A protein surface that mixes helices, strands and loops poses several chemical problems at once. Its nonpolar side chains reward burial, whereas its charges and exposed backbone groups give up water only at a cost, which a binder must repay with well-placed partners. Here that surface belonged to the Flp pilus-assembly TadG-like N-terminal domain-containing protein from Acetatifactor, and the binder was a 73-residue minibinder. All structures and statements about binding came from computed models of the interface, and none was tested by experiment.

The target sequence, possibly a single domain of the protein, was: MVFLSILLYSLLQIEVYRASALYLEDALAASNLASAIIDIEEYGSTQNLIIGDPLLAFDRYTTALKGNLNLDDSWQCENKRMISGRVEVIDYVIYNCVKEKIYACRVGEEGILASWEGTLGQERAPNGILVESTGVYSEITFPVEGILGVCTQARKGKLVDIVAND

The starting binder was: DRDRERVSIDEALVENYLAARRGGPPPLPPLPGMSPKLARLLANLQADEDNEELAERRYEEYREARRRRRRRR

Each mutant was made from, and compared with, the best design so far, called the template. The first template was the starting binder, which could not be placed reliably on the target.

R4Y+R67Q left predicted binding about the same. The changes removed positive charges from the binder's strand and third helix, but neither design had a dependable pose from which to read contacts.

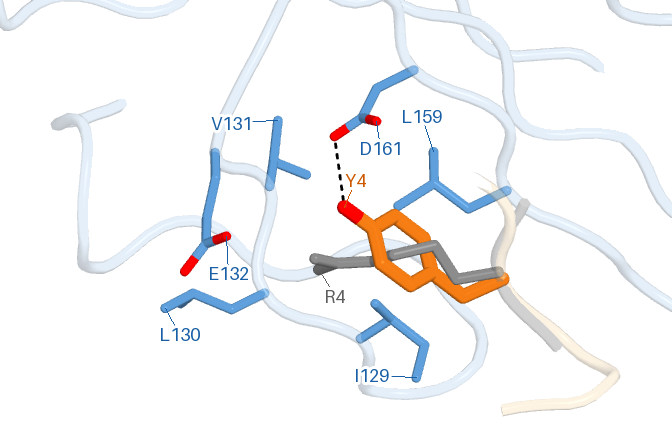
R4Y is shown near target L130, E132 and D161, with the old side chain gray, the new one orange and the target's residues blue. Only one of the repeated predictions is pictured each time, with dashes for its possible hydrogen bonds; the description keeps to bonds found in a majority of the models.

R63I had essentially no predicted effect. A branched hydrocarbon replaced a charged side chain in the binder's third helix, and the placement remained uncertain.

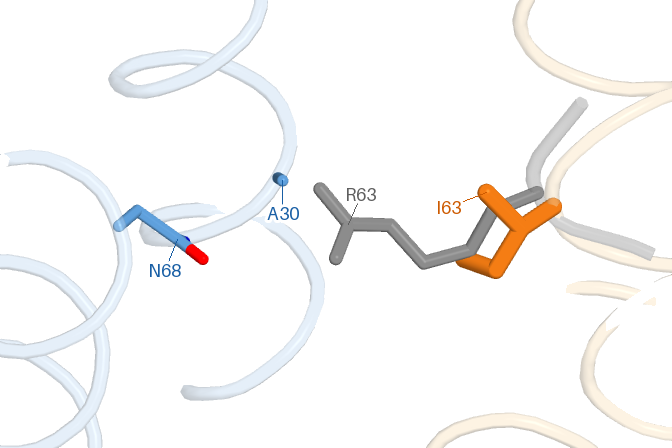
R63I is shown with target A30 and N68.

R4N+E5Q+V7H+R70K was predicted to bind worse. Three changes lay in the binder's strand and one in its third helix. Without a reliable pose, the loss could not be traced to any of them.

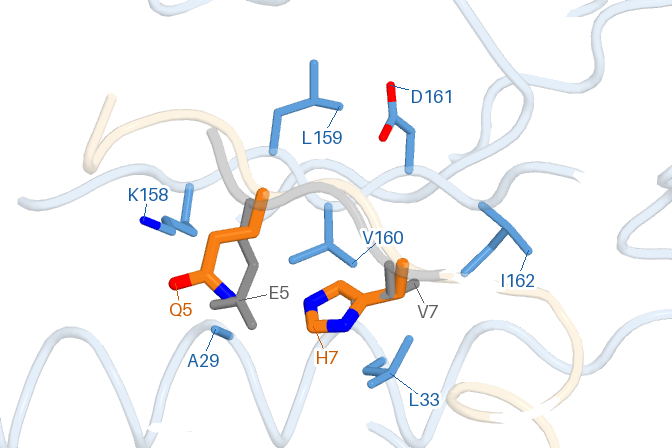
V7H and E5Q are shown near target L33 and K158 through I162.

With I9Q, predicted affinity fell. An amide replaced a hydrophobic side chain in the binder's first helix, although no trustworthy contacts were available to explain the result.

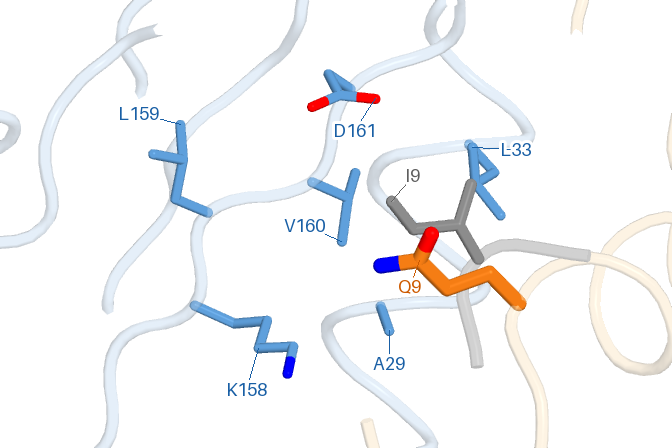
I9Q is shown with target A29, L33 and K158 through D161.

R6V+N16A was predicted to weaken binding. Polar side chains in the binder's strand and first helix became smaller and nonpolar, and the pose stayed unresolved. The starting binder remained the template.

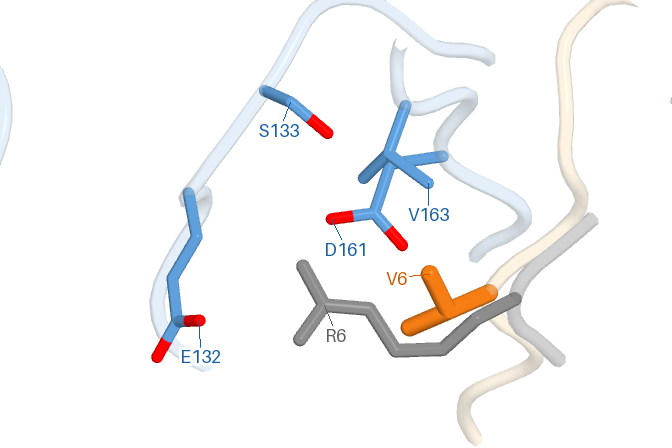
R6V is shown with target E132, S133, D161 and V163.

For A20E, predicted binding was little changed. The added carboxylate in the binder's first helix did not settle its position on the target.

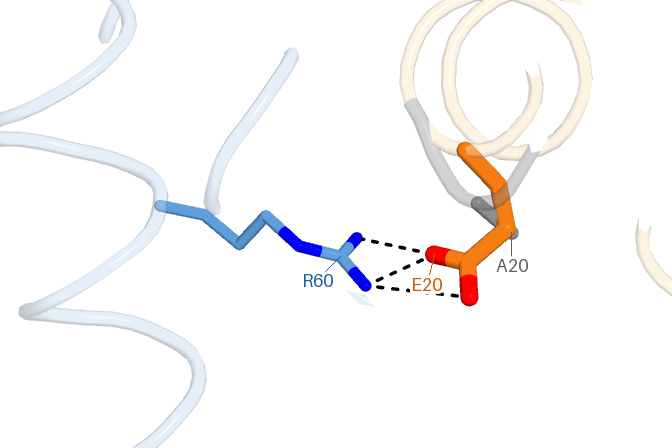
A20E is shown with target R60.

G23F was predicted to bind far better. The binder now adopted a well-defined pose, in which F23 of its first helix lay against target T63, A64 and G67. Such small residues leave room on a helix surface for a large ring, so phenylalanine probably supplied a nonpolar anchor where glycine had no side chain to offer. This mutant became the template.

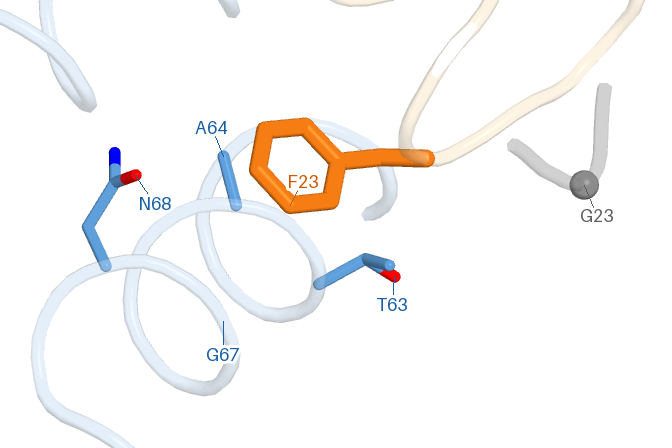
G23F is shown with target T63, A64, G67 and N68.

When I9Q was made in this template, predicted binding was far weaker. Binder I9 had nestled among target Y43, L49, A164 and N165, while its backbone formed hydrogen bonds with target V163 and N165. With glutamine, the binder lost its reliable pose. The likely cause was the cost of burying an amide in largely hydrophobic surroundings.

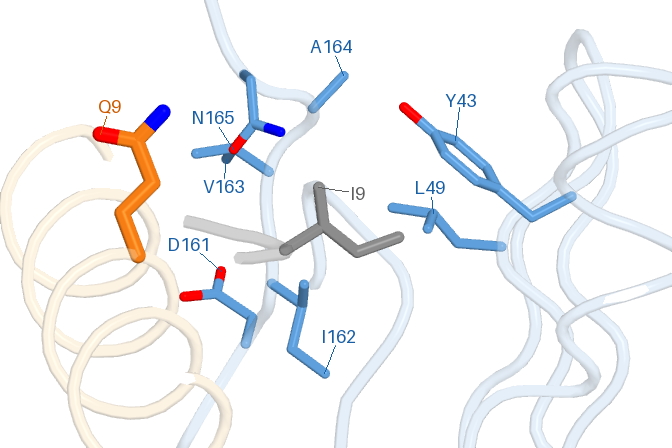
I9Q is shown with target Y43, L49 and V163 through N165.

The predicted effect of S8P+I9L+L31P+R63S was negative. Binder L9 still reached target Y43 and L49, but touched I162 in place of A164 and N165 and lost the backbone hydrogen bond to N165. Binder R63 had made a salt bridge with target D26, a hydrogen bond with N68 and contact with A30, none of which serine retained. The prolines altered little locally, with binder position 8 still grazing the target and position 31 still meeting target I40. Binder positions 9 and 63 were thus plausible sources of the loss, though neither was isolated.

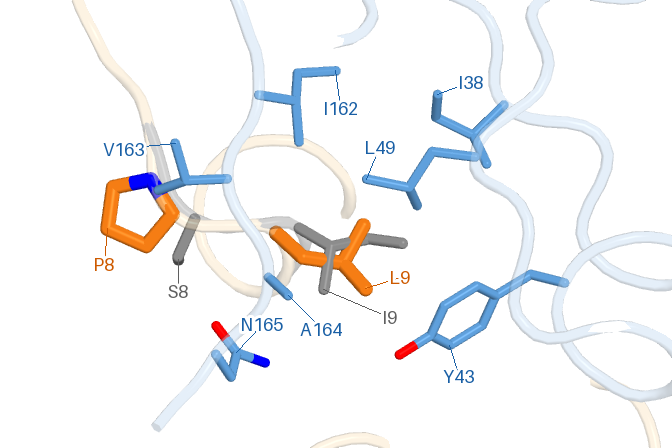
I9L and S8P are shown with target Y43, L49 and I162 through N165.

R4K+E5N caused a large fall in predicted affinity. In the template, binder E5 paired through its backbone with target L159 and D161, as neighboring strands do in a sheet. Binder R4 rested on target I129, E132 and D161, formed a salt bridge with E132 and donated a hydrogen bond to the L130 backbone. The mutant could not be placed with confidence. Lysine lacks arginine's broad array of donors, and asparagine is a poor strand former, so either change could have disturbed the pairing.

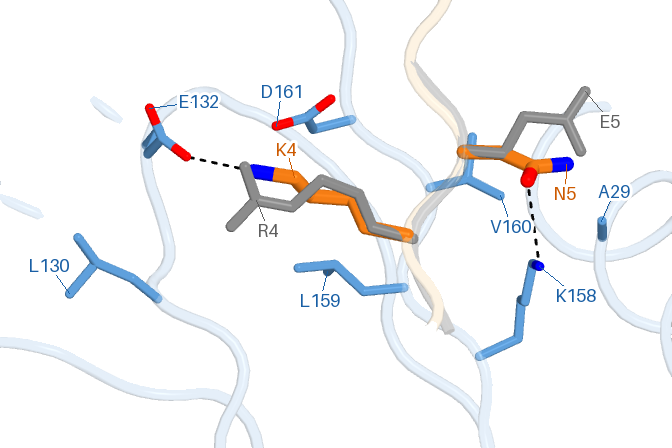
R4K and E5N are shown with target L130, E132, L159 and D161.

N16Q was predicted to bind about as well as the template. Binder N16, in the first helix, had touched target I37. The longer glutamine also reached target A34 and formed hydrogen bonds with the backbone of L33 and A36. Other contacts came and went, and the new bonds may only have repaid the cost of displacing water. The template was retained.

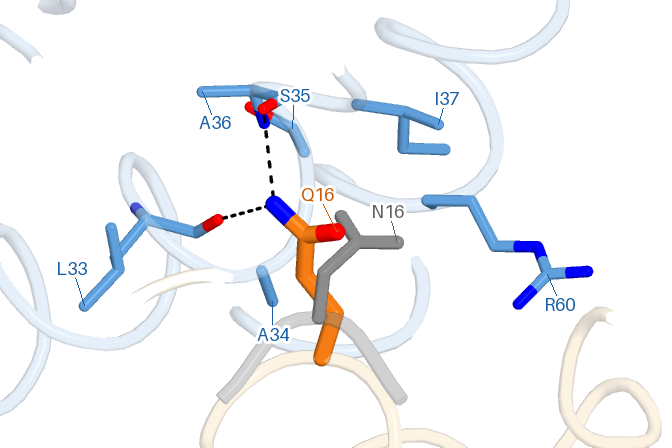
N16Q is shown with target L33, A34, A36 and I37.

E15F+P25L was predicted to strengthen binding. In the binder's first helix, E15 had met only target L33, whereas F15 covered A30, L33 and A34. In the following loop, binder P25 had scarcely reached the target, whereas L25 lay against target R60 and T63. Removing a carboxylate from a nonpolar patch and extending the loop's contact could both have helped. The two changes entered the template together.

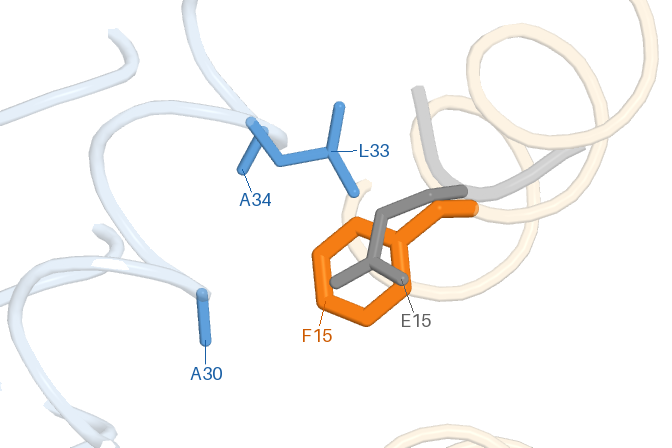
E15F is shown with target A30, L33 and A34.

The predicted effect of L31P was neutral, and the change was not kept. Either residue in this binder loop contacted target I40, and in the mutant binder P32 did so too, while a hydrogen bond from binder S8 to target N165 disappeared. This suggested that L31P had contributed little to the loss in the earlier mutant that contained it.

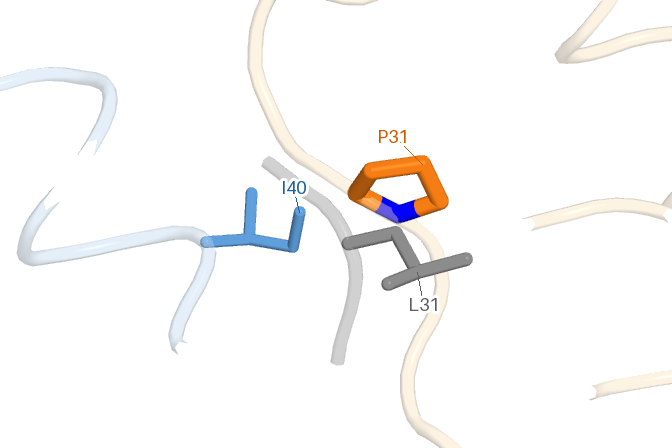
L31P is shown with target I40.

For L13V+F15L, predicted binding was weaker. Binder L13 had reached from the first helix to target I40, but the shorter valine made no lasting contact. Binder L15 kept target A30 and L33 and gave up A34. Poorer nonpolar packing was a reasonable explanation, but the paired changes did not reveal which position mattered.

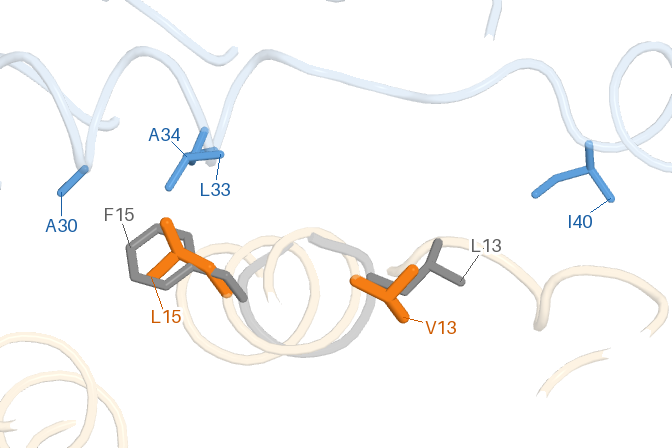
F15L and L13V are shown with target A30, L33, A34 and I40.

D3G was predicted to bind worse. Binder D3, just ahead of the strand, had formed a salt bridge with target K156. Glycine preserved the backbone hydrogen bond with target L159 and added one to target N127. That apparently did not compensate for the missing charge pair, or perhaps for a more flexible chain.

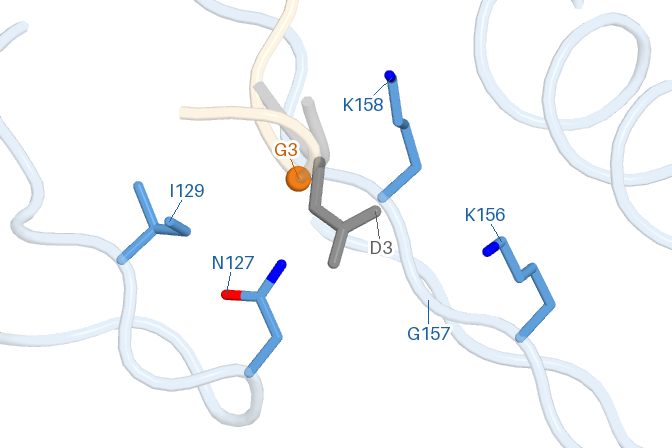
D3G is shown with target N127, K156 and K158.

Predicted affinity also fell with D3G+I9A+L41I+R63S. The salt bridges from binder D3 to target K156 and from binder R63 to target D26 were both lost. Binder A9 kept its backbone hydrogen bonds and touched target Y43, but fell short of L49 and A164. Position 41, in the binder's second helix, had no persistent contact in either form. Only D3G had been tested alone in this template, so the share of the other changes remained unknown.

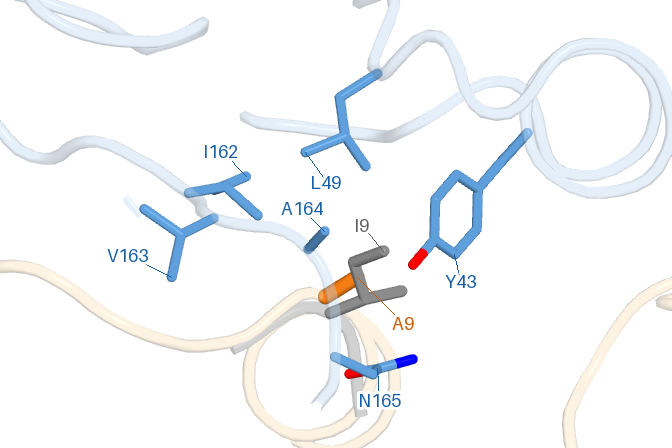
I9A is shown with target Y43, L49 and A164.

With N16Q+A19S+S35K+E52P, predicted affinity rose. Binder Q16 kept the asparagine's contacts with target L33 and I37, and added a hydrogen bond to the A36 backbone and contact with A34. Binder S19 met target A34 as alanine had, K35 in a binder loop only brushed target N165, and P52 in the third helix made no stable contact. Elsewhere, binder R4 gained a salt bridge with target D161 and binder Y59 met target N68, while a few other contacts lapsed. Since N16Q alone had been neutral in an earlier template, the contacts identified no single cause. All four changes were carried forward.

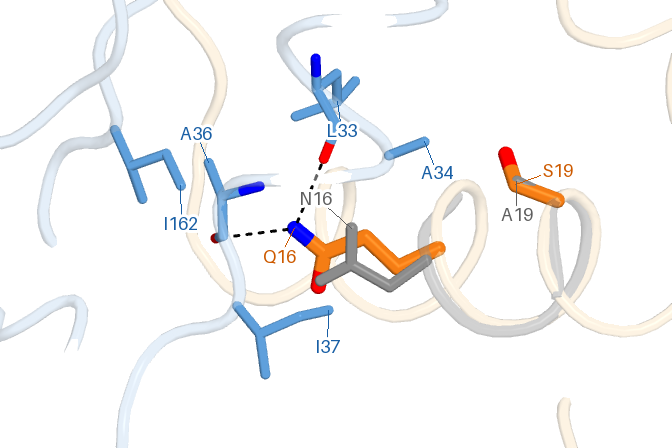
N16Q and A19S are shown with target L33, A34, A36 and I37.

R67Y had a negative predicted effect. Binder R67, in the third helix, had both lain against target D26 and formed a salt bridge with it. Tyrosine preserved the contact without the charge, which suggested that this acidic spot preferred a cation. Salt bridges from binder R4 and E5 to target D161 and K158 were also lost and may have contributed.

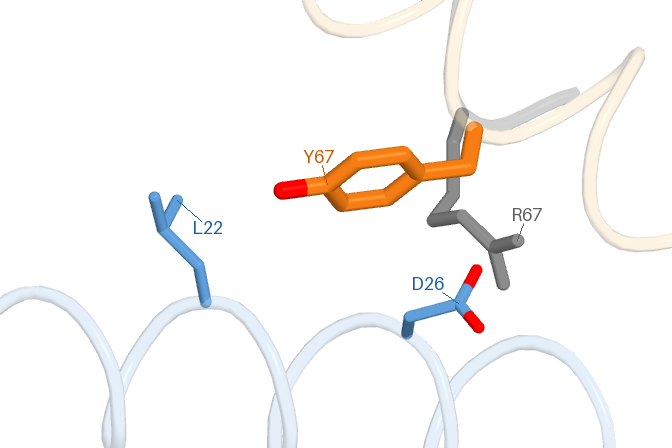
R67Y is shown with target L22 and D26.

F15M was predicted to bind better, and it became the template. Binder M15 contacted target A30 and L33, just as F15 had in the preceding template, so the local partners did not explain the gain. A flexible, unbranched side chain may have fitted the patch more comfortably. Elsewhere, binder R2, V7 and P29 gained contacts with target K158, I162 and I40, respectively, while the strand lost salt bridges to target D161 and K158. Those same bridges had lapsed with R67Y, which pointed to the missing charge at binder position 67 as the likelier cause of that mutant's decline.

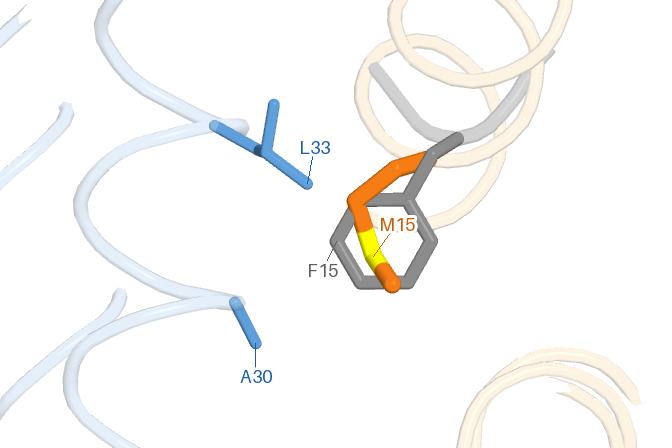
F15M is shown with target A30 and L33.

The best design overall carried E15M+N16Q+A19S+G23F+P25L+S35K+E52P. It had a confidently modelled interface and was predicted to bind far better than the starting binder.

Its sequence was: DRDRERVSIDEALVMQYLSARRFGLPPLPPLPGMKPKLARLLANLQADEDNPELAERRYEEYREARRRRRRRR

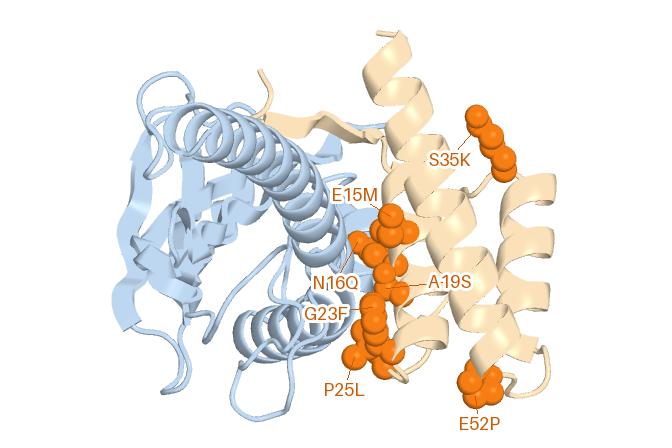
The whole final complex is shown with the target pale blue, the binder pale orange and the side chains that differ from the start as orange spheres.

The predictions favored a binder that paired a short strand with the target backbone from L159 to V163 and surrounded that pairing with complementary charges. Binder D3 faced target K156, while binder R4 and R6 faced the acidic patch formed by target E132 and D161. In the third helix, binder R63, R67 and R70 gathered around target D26, with the clearest evidence for a positive charge at position 67.

They also favored nonpolar anchors along the first helix, above all isoleucine at binder position 9 against target Y43 and L49, and phenylalanine at position 23 over target A64 and G67. At binder position 15, methionine was preferred to phenylalanine against target A30 and L33. Leucines at binder positions 13 and 25 and glutamine at 16 were supported only by combined changes, while position 31 accepted leucine or proline. The predictions argued against a polar amide at binder position 9, removal of the charge at 3 or 67, and joint replacement of R4 and E5. Less certainly, they disfavored shortening the side chains at binder positions 9, 13 and 63.